Biochemist: The target is a polymerase nucleotidyl transferase domain-containing protein from unclassified Planctomycetota, possibly just one domain of it.

Target sequence: MPVRSTGSADMQMSAEEHDALSRVAQALRDRFGAKEVILYGSAARGQLDEESDIDLLVVLPRMDWEIQKQIIGVCFEAQLVCGRVFSATCFTTQEMASSPLRSSPLVLAARREGQDL

Starting minibinder: MRRRRRRRRRKRFRAFLLFLKLAIEFSRDNSEAGAEIYRVLQRFFVFARHAAHDPSGPPVLRAIRARVEELIRRYSLSDRVRALIRAIFEIFER

Predicted structure:
Amino acid sequence: MPVRSTGSADMQMSAEEHDALSRVAQALRDRFGAKEVILYGSAARGQLDEESDIDLLVVLPRMDWEIQKQIIGVCFEAQLVCGRVFSATCFTTQEMASSPLRSSPLVLAARREGQDL
Amino acid sequence: MRRRRRRRRRKRFRAFLLFLKLAIEFSRDNSEAGAEIYRVLQRFFVFARHAAHDPSGPPVLRAIRARVEELIRRYSLSDRVRALIRAIFEIFER
Repeated sequence: MPVRSTGSADMQMSAEEHDALSRVAQALRDRFGAKEVILYGSAARGQLDEESDIDLLVVLPRMDWEIQKQIIGVCFEAQLVCGRVFSATCFTTQEMASSPLRSSPLVLAARREGQDL
Repeated sequence: MRRRRRRRRRKRFRAFLLFLKLAIEFSRDNSEAGAEIYRVLQRFFVFARHAAHDPSGPPVLRAIRARVEELIRRYSLSDRVRALIRAIFEIFER
């Protein structure tokens, strides 16, 4: 195994924010079958400030309003705990396989700079 | 830089509240429309934050906006929901 890992972005998240992020990522994978949960944006770049959201790109096998509503709830609960907005932008696996949105600046940036959680 | 930072924070807070209100409206009414429109609008909001940094951003943003307009025509949305959608777009046109 590598002796030194540099996978840690210089994220300035508090311990409370890290806990909340871990719980959101766990919920997305366990409850909704997320295949990818990518932290991106200023948090991933180590440039988090008071105006920054915790930005997540989420890829999951299916989406309907019940699933979307529950994901909004998970993110809102995290915000209530730590005071920071969690923004989860969701795509389906089909969209990532066949939609032009997979080549959008958002998705490309998330894949280039992001951390799969 | 302090003025620009405060303006961005106000934009994000206003957008957050509008999306929360929109989610409440879709949960009460037109949940099938909500599944499509909410996701497309959320993508618009996120993409708009990144559009200034990528020359391919504006065409994607226009396509997303066109998709929202198509969905608005397809579903019989209430005046309240339409006003919320308009307010979200206006955040990024100012």

Structural biologist: Every structure and every effect on binding here comes from computation, not measurement.

Biochemist: What do F26K and Y38T do, in the binder's first and second helices?

Structural biologist: The mutant is predicted to bind worse. Two aromatic rings give way to polar side chains, but neither sequence can be placed reliably on the target, so no contacts explain the result.

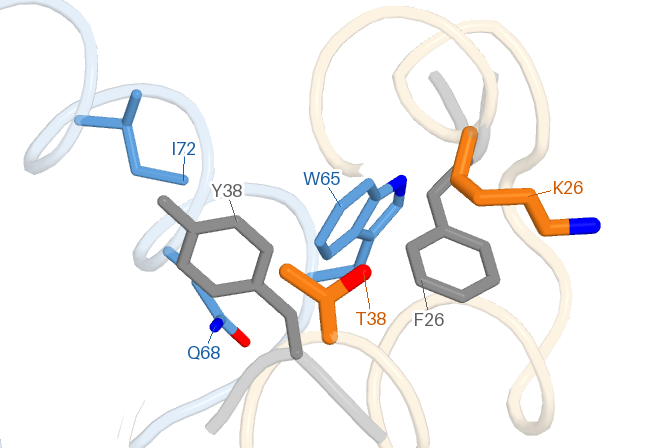
Y38T and F26K near target Trp65, Gln68 and Ile72, with old side chains gray, new ones orange and target residues blue. Dashes in these pictures mark polar contacts in a single prediction; the text follows the consensus of the predictions, so the two can differ.

Biochemist: How about V46L, in helix 2?

Structural biologist: It is a poorer predicted binder. Leucine adds one carbon, but the binding mode is uncertain before and after, leaving the cause unclear.

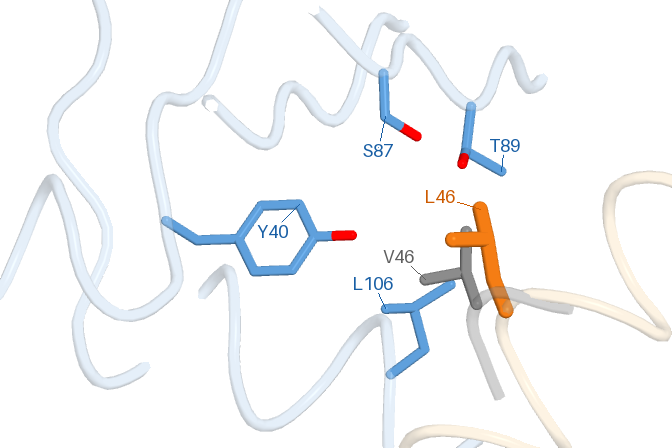
V46L with target Tyr40, Ser87, Thr89 and Leu106.

Biochemist: And G34A with F47H, both in helix 2?

Structural biologist: This mutant is predicted to bind better, and a well-defined complex emerges. Binder Ala34 rests against target Trp65, while His47 contacts target Ser104 and Leu106 and hydrogen-bonds to the serine. Alanine favors a helix more than glycine does, and histidine offers polar atoms that phenylalanine lacks, so either could help. Both enter the parent sequence, the design we build on.

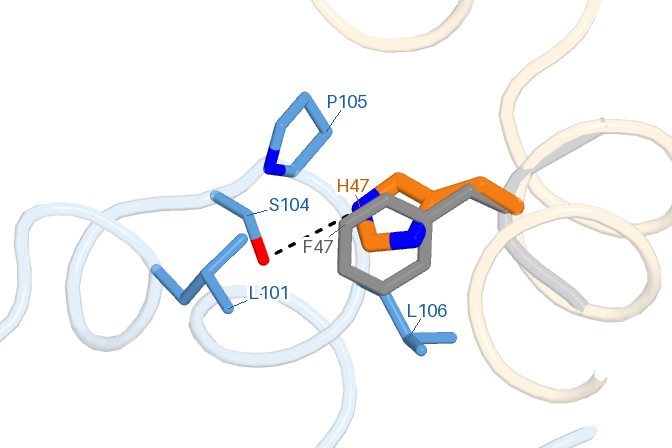
F47H with target Leu101, Ser104, Pro105 and Leu106.

Biochemist: What happens with A23R, in helix 1?

Structural biologist: Expect a much weaker binder. Ala23 sits against target Trp65, and with arginine there is no dependable placement. A long, charged side chain probably fits poorly against that ring.

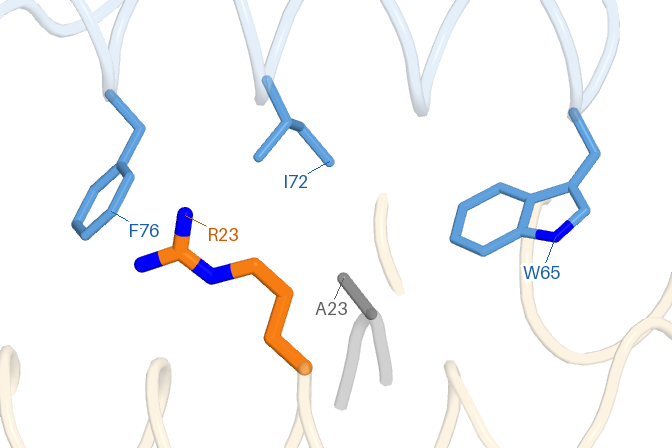
A23R with target Trp65, Ile72 and Phe76.

Biochemist: What about M1R at the binder's N-terminus, plus S27G in helix 1?

Structural biologist: That pair is predicted to bind far worse. Met1 has no consistent partner, and Ser27 only grazes target Trp65 and Lys69, yet the mutant's docking becomes uncertain. Those sparse contacts don't explain so large a drop.

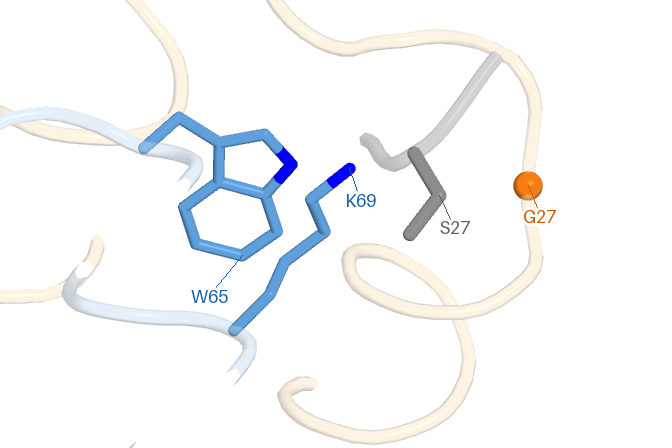
S27G, with the mutant overlaid on the earlier design's pose, near target Trp65 and Lys69.

Biochemist: And S27G alone?

Structural biologist: It is a poorer predicted binder, again without a clear placement. Glycine removes the side chain near target Trp65 and Lys69 and may loosen the helix. The drop is smaller than for the pair, suggesting that M1R adds to it.

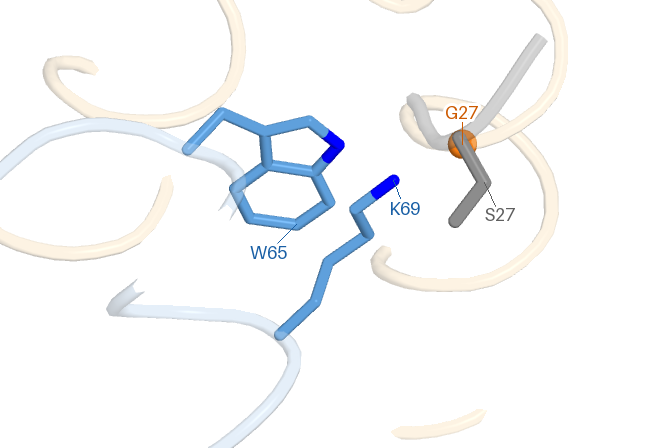
S27G with target Trp65 and Lys69.

Biochemist: How do Y38W and R43S fare, in helix 2?

Structural biologist: The mutant is expected to be a weaker binder, with no settled binding mode. Tyr38 lies against target Trp65, Gln68 and Ile72. Arg43 contacts target Phe91 and Leu101, hydrogen-bonds to the Cys90 backbone and forms a salt bridge with Glu95. Tryptophan might crowd its site, and serine lacks arginine's reach and charge, but their effects can't be separated.

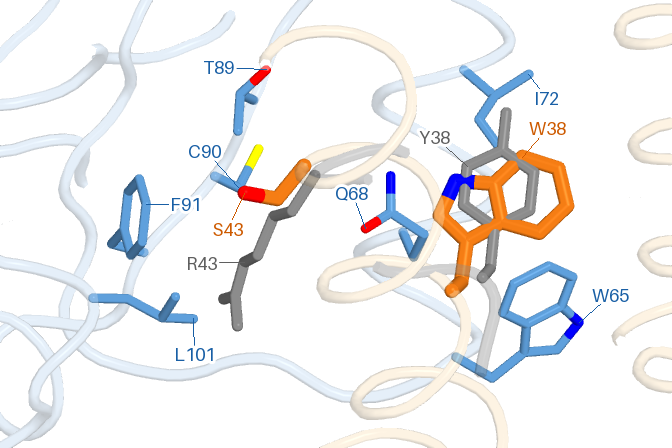
Y38W and R43S with target Trp65, Gln68, Ile72, Thr89, Cys90, Phe91 and Leu101.

Biochemist: What of R6F in the binder's N-terminal loop, with R49A in helix 2?

Structural biologist: Together they are predicted to bind worse, and the complex becomes ill-defined. Arg6 merely brushes target Glu51, whereas Arg49 forms salt bridges with target Asp53 and Asp55. Losing positive charge near these acids could matter, though neither substitution is isolated.

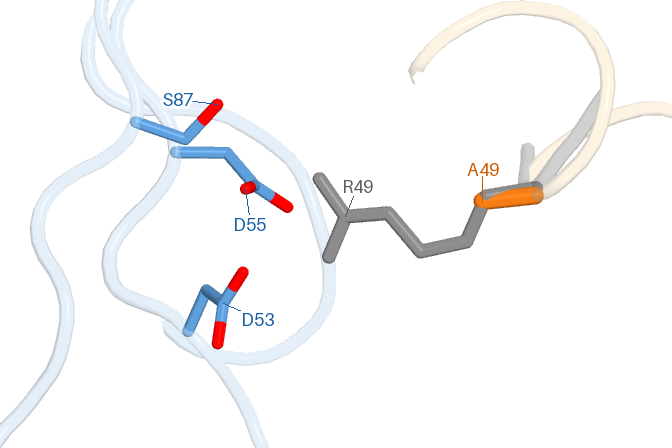
R49A with target Asp53, Asp55 and Ser87.

Biochemist: What does S27D do?

Structural biologist: It gives a better predicted binder. Where serine hardly reaches the target, aspartate hydrogen-bonds to Trp65 and rests against Lys69, forming a salt bridge. A carboxylate seems well matched to an indole NH and a positive amine. Asp27 joins the parent sequence.

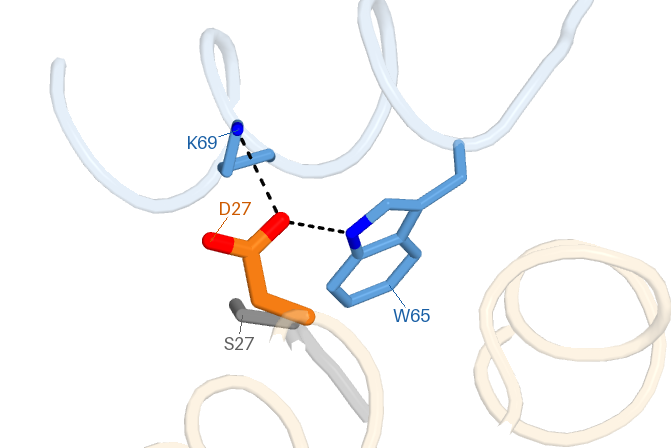
S27D with target Trp65 and Lys69.

Biochemist: And R12K, in helix 1?

Structural biologist: Predicted binding is about the same. Lysine keeps arginine's hydrogen bond to the target Glu51 backbone and adds a salt bridge with Asp53, without evident benefit. The parent sequence retains Arg12.

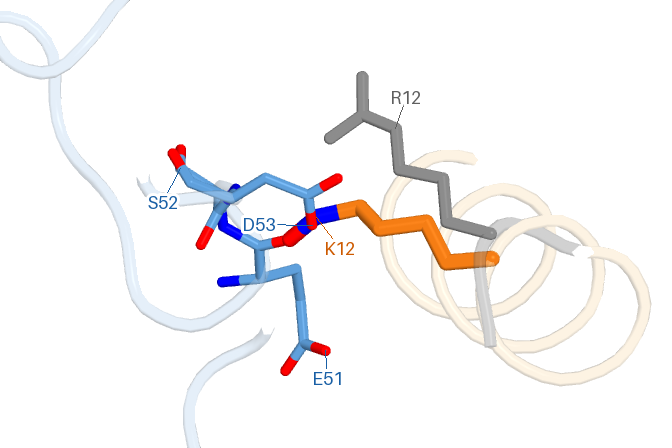
R12K with target Glu51, Ser52 and Asp53.

Biochemist: What about F26L with D27F?

Structural biologist: This is expected to be a far weaker binder, with no trustworthy placement. Phe26 touches target Trp65, as leucine might too, but phenylalanine at 27 cannot reproduce aspartate's bonds to target Trp65 and Lys69. That makes D27F the likelier cause.

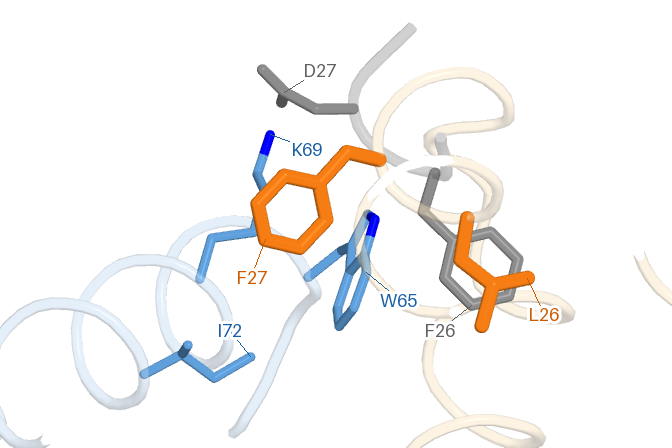
D27F and F26L with target Trp65, Lys69 and Ile72.

Biochemist: How about R5W, in the N-terminal loop, with A34Y?

Structural biologist: Predicted binding hardly changes, although the binder shifts. Arg5 contacts target Glu51 and Ala34 contacts Trp65, while neither new ring finds a lasting partner. Binder Arg12 loses its bond to Glu51, and Phe16 leaves target Phe76 and Gln79. Perhaps compensating, binder Arg7 and Arg14 form salt bridges with target Glu51 and Asp53, respectively, and Lys21 meets target Ile72. Neither substitution is kept.

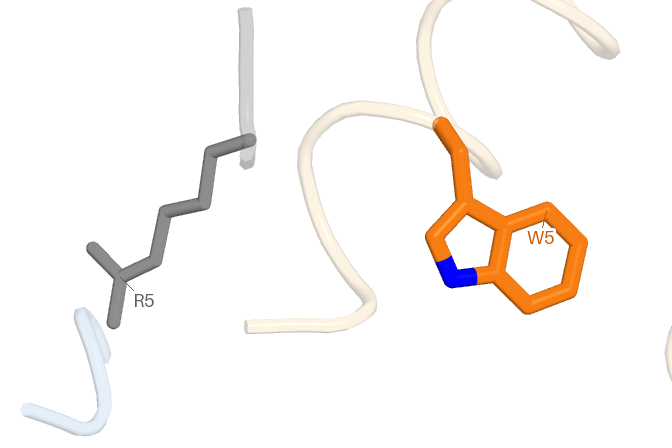
R5W, with the old binder overlaid on the new pose and no target residue near enough to show.

Biochemist: And L20E, in helix 1?

Structural biologist: The mutant is predicted to bind worse. Leu20 lies against target Phe76, while glutamate makes no persistent contact, probably because its charge suits that nonpolar surface poorly. Binder Phe16 also loses target Gln79, and Asp27 loses its hydrogen bond to Trp65.

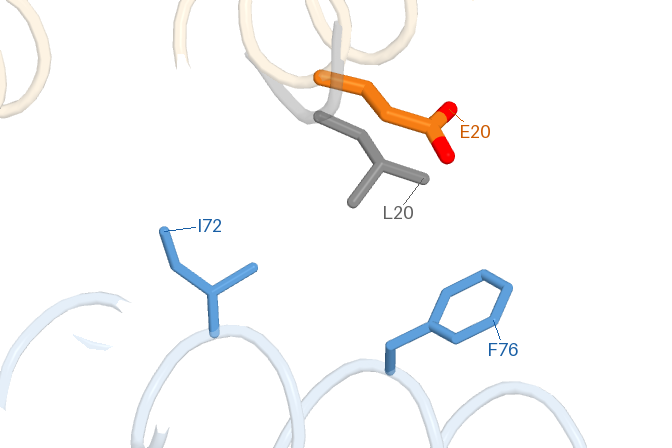
L20E with target Ile72 and Phe76.

Biochemist: What does D27M give?

Structural biologist: A much poorer predicted binder, whose position on the target is uncertain. Methionine replaces neither the salt bridge with target Lys69 nor the hydrogen bond to Trp65. As with phenylalanine, a larger nonpolar side chain seems ill suited here.

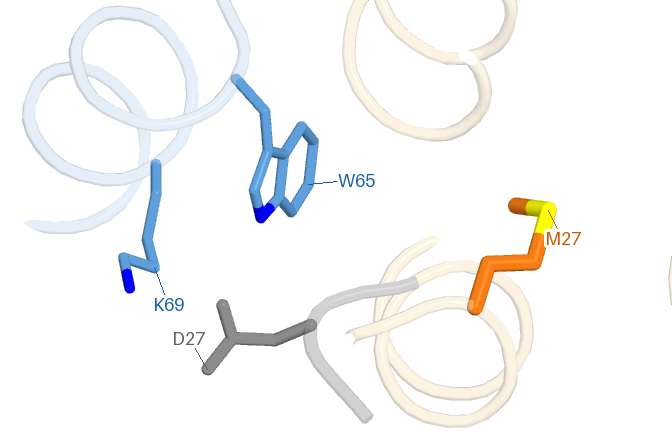
D27M, with the mutant overlaid on the earlier design's pose, near target Trp65 and Lys69.

Biochemist: What happens when R12T accompanies F26L?

Structural biologist: The mutant is predicted to bind far better. Thr12 gives up arginine's backbone hydrogen bond and only skims target Glu51 and Asp53, while Leu26 preserves the contact with Trp65. Binder Asp27 now also leans on Trp65, Val46 meets target Thr89, and Gln42 switches its hydrogen bond from the target Ala88 backbone to Ser87. Binder Arg5 leaves Glu51. Smaller side chains may let the helices seat better, but neither substitution can be credited alone. Both enter the parent sequence.

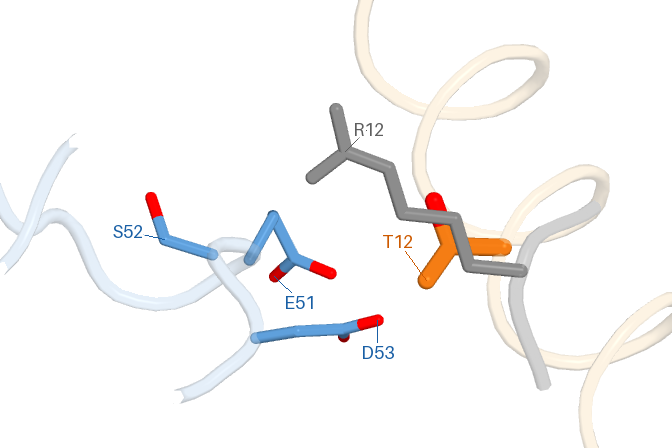
R12T with target Glu51, Ser52 and Asp53.

Biochemist: And A34V with H50R, in helix 2?

Structural biologist: Expect a far weaker binder, with no clear docking arrangement. Ala34 touches target Trp65, while His50 contacts target Tyr40 and Leu106 and hydrogen-bonds to Asp55. Valine is less favorable in helices, and arginine may not fit where the compact ring does. Either could be responsible.

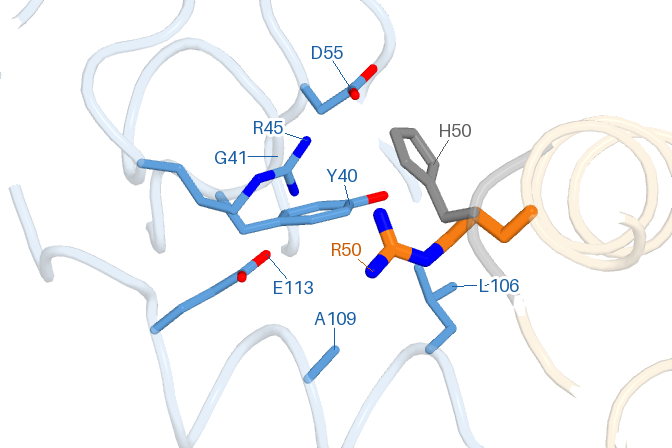
H50R with target Tyr40, Gly41, Arg45, Asp55, Leu106, Ala109 and Glu113.

Biochemist: What about Y38F with R49M?

Structural biologist: Predicted binding is essentially unchanged. Phe38 keeps tyrosine's contacts with target Trp65, Gln68 and Ile72, suggesting that the hydroxyl is dispensable. Met49 loses the salt bridges to target Asp53 and Asp55, and binder Gln42 moves from Ser87 to the Ala88 backbone. Those bridges therefore seem inessential here, unless other changes offset their loss. The parent sequence stays as it is.

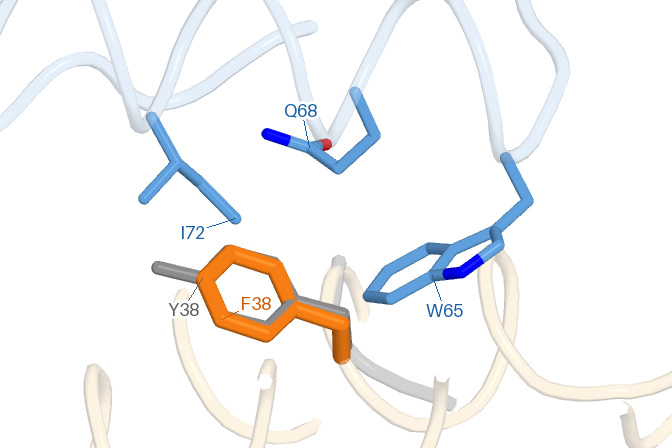
Y38F with target Trp65, Gln68 and Ile72.

Biochemist: How does A35L fare, in helix 2?

Structural biologist: It is expected to be a stronger binder. Alanine touches only target Trp65, whereas leucine also reaches Met63, Asp64 and Gln68, probably filling spare room and burying more surface. Binder Gln42 again trades target Ser87 for the Ala88 backbone. Leu35 is carried forward.

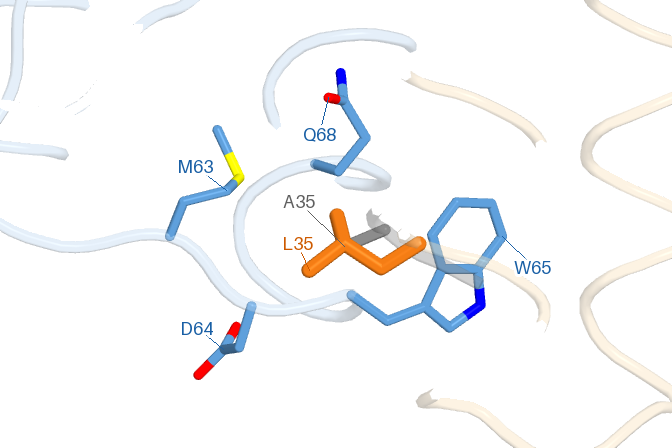
A35L with target Met63, Asp64, Trp65 and Gln68.

Biochemist: Which design is best overall?

Structural biologist: The one combining R12T, F26L, S27D, G34A, A35L and F47H. It is predicted to bind far better than the start, with a confidently modelled interface.

Final sequence: MRRRRRRRRRKTFRAFLLFLKLAIELDRDNSEAALEIYRVLQRFFVHARHAAHDPSGPPVLRAIRARVEELIRRYSLSDRVRALIRAIFEIFER

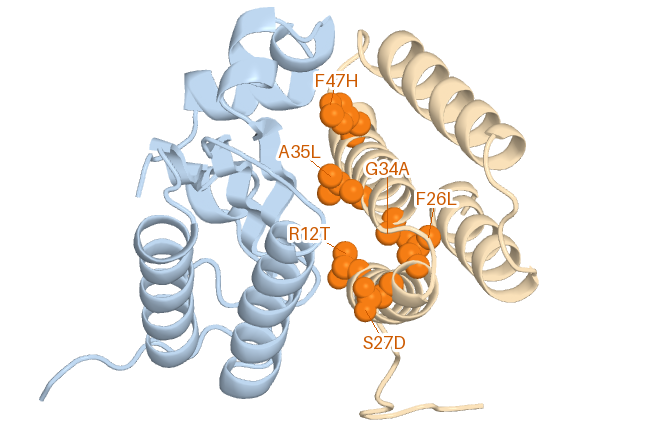
The whole final complex, with the target pale blue, the binder pale orange and side chains that differ from the start as orange spheres.

Biochemist: So what does this target want from a binder?

Structural biologist: The predictions favor a largely nonpolar surface around target Trp65: small Ala23, Ala34, the longer Leu35 and an aromatic ring at 38, either tyrosine or phenylalanine. Beside them, Asp27 pairs with target Trp65 and Lys69. Binder Phe16 and Leu20 cover target Phe76, and Thr12 and Leu26 are favored as a pair.

Helix 2 also supplies polar contacts. Binder Arg39 and Arg43 engage target Glu95 and the Cys90 backbone, and Gln42 bonds to the Ala88 backbone. Binder Val46, His47 and His50 gather around target Leu106, with the histidines hydrogen-bonding to Ser104 and Asp55, respectively. These roles rest mainly on modelled contacts and paired substitutions. Binder Arg49 pairs with target Asp53 and Asp55 but appears replaceable.

The predictions most clearly disfavor arginine at 23, glutamate at 20, and glycine or bulky nonpolar side chains at 27. Extra salt bridges alone do not guarantee better predicted binding.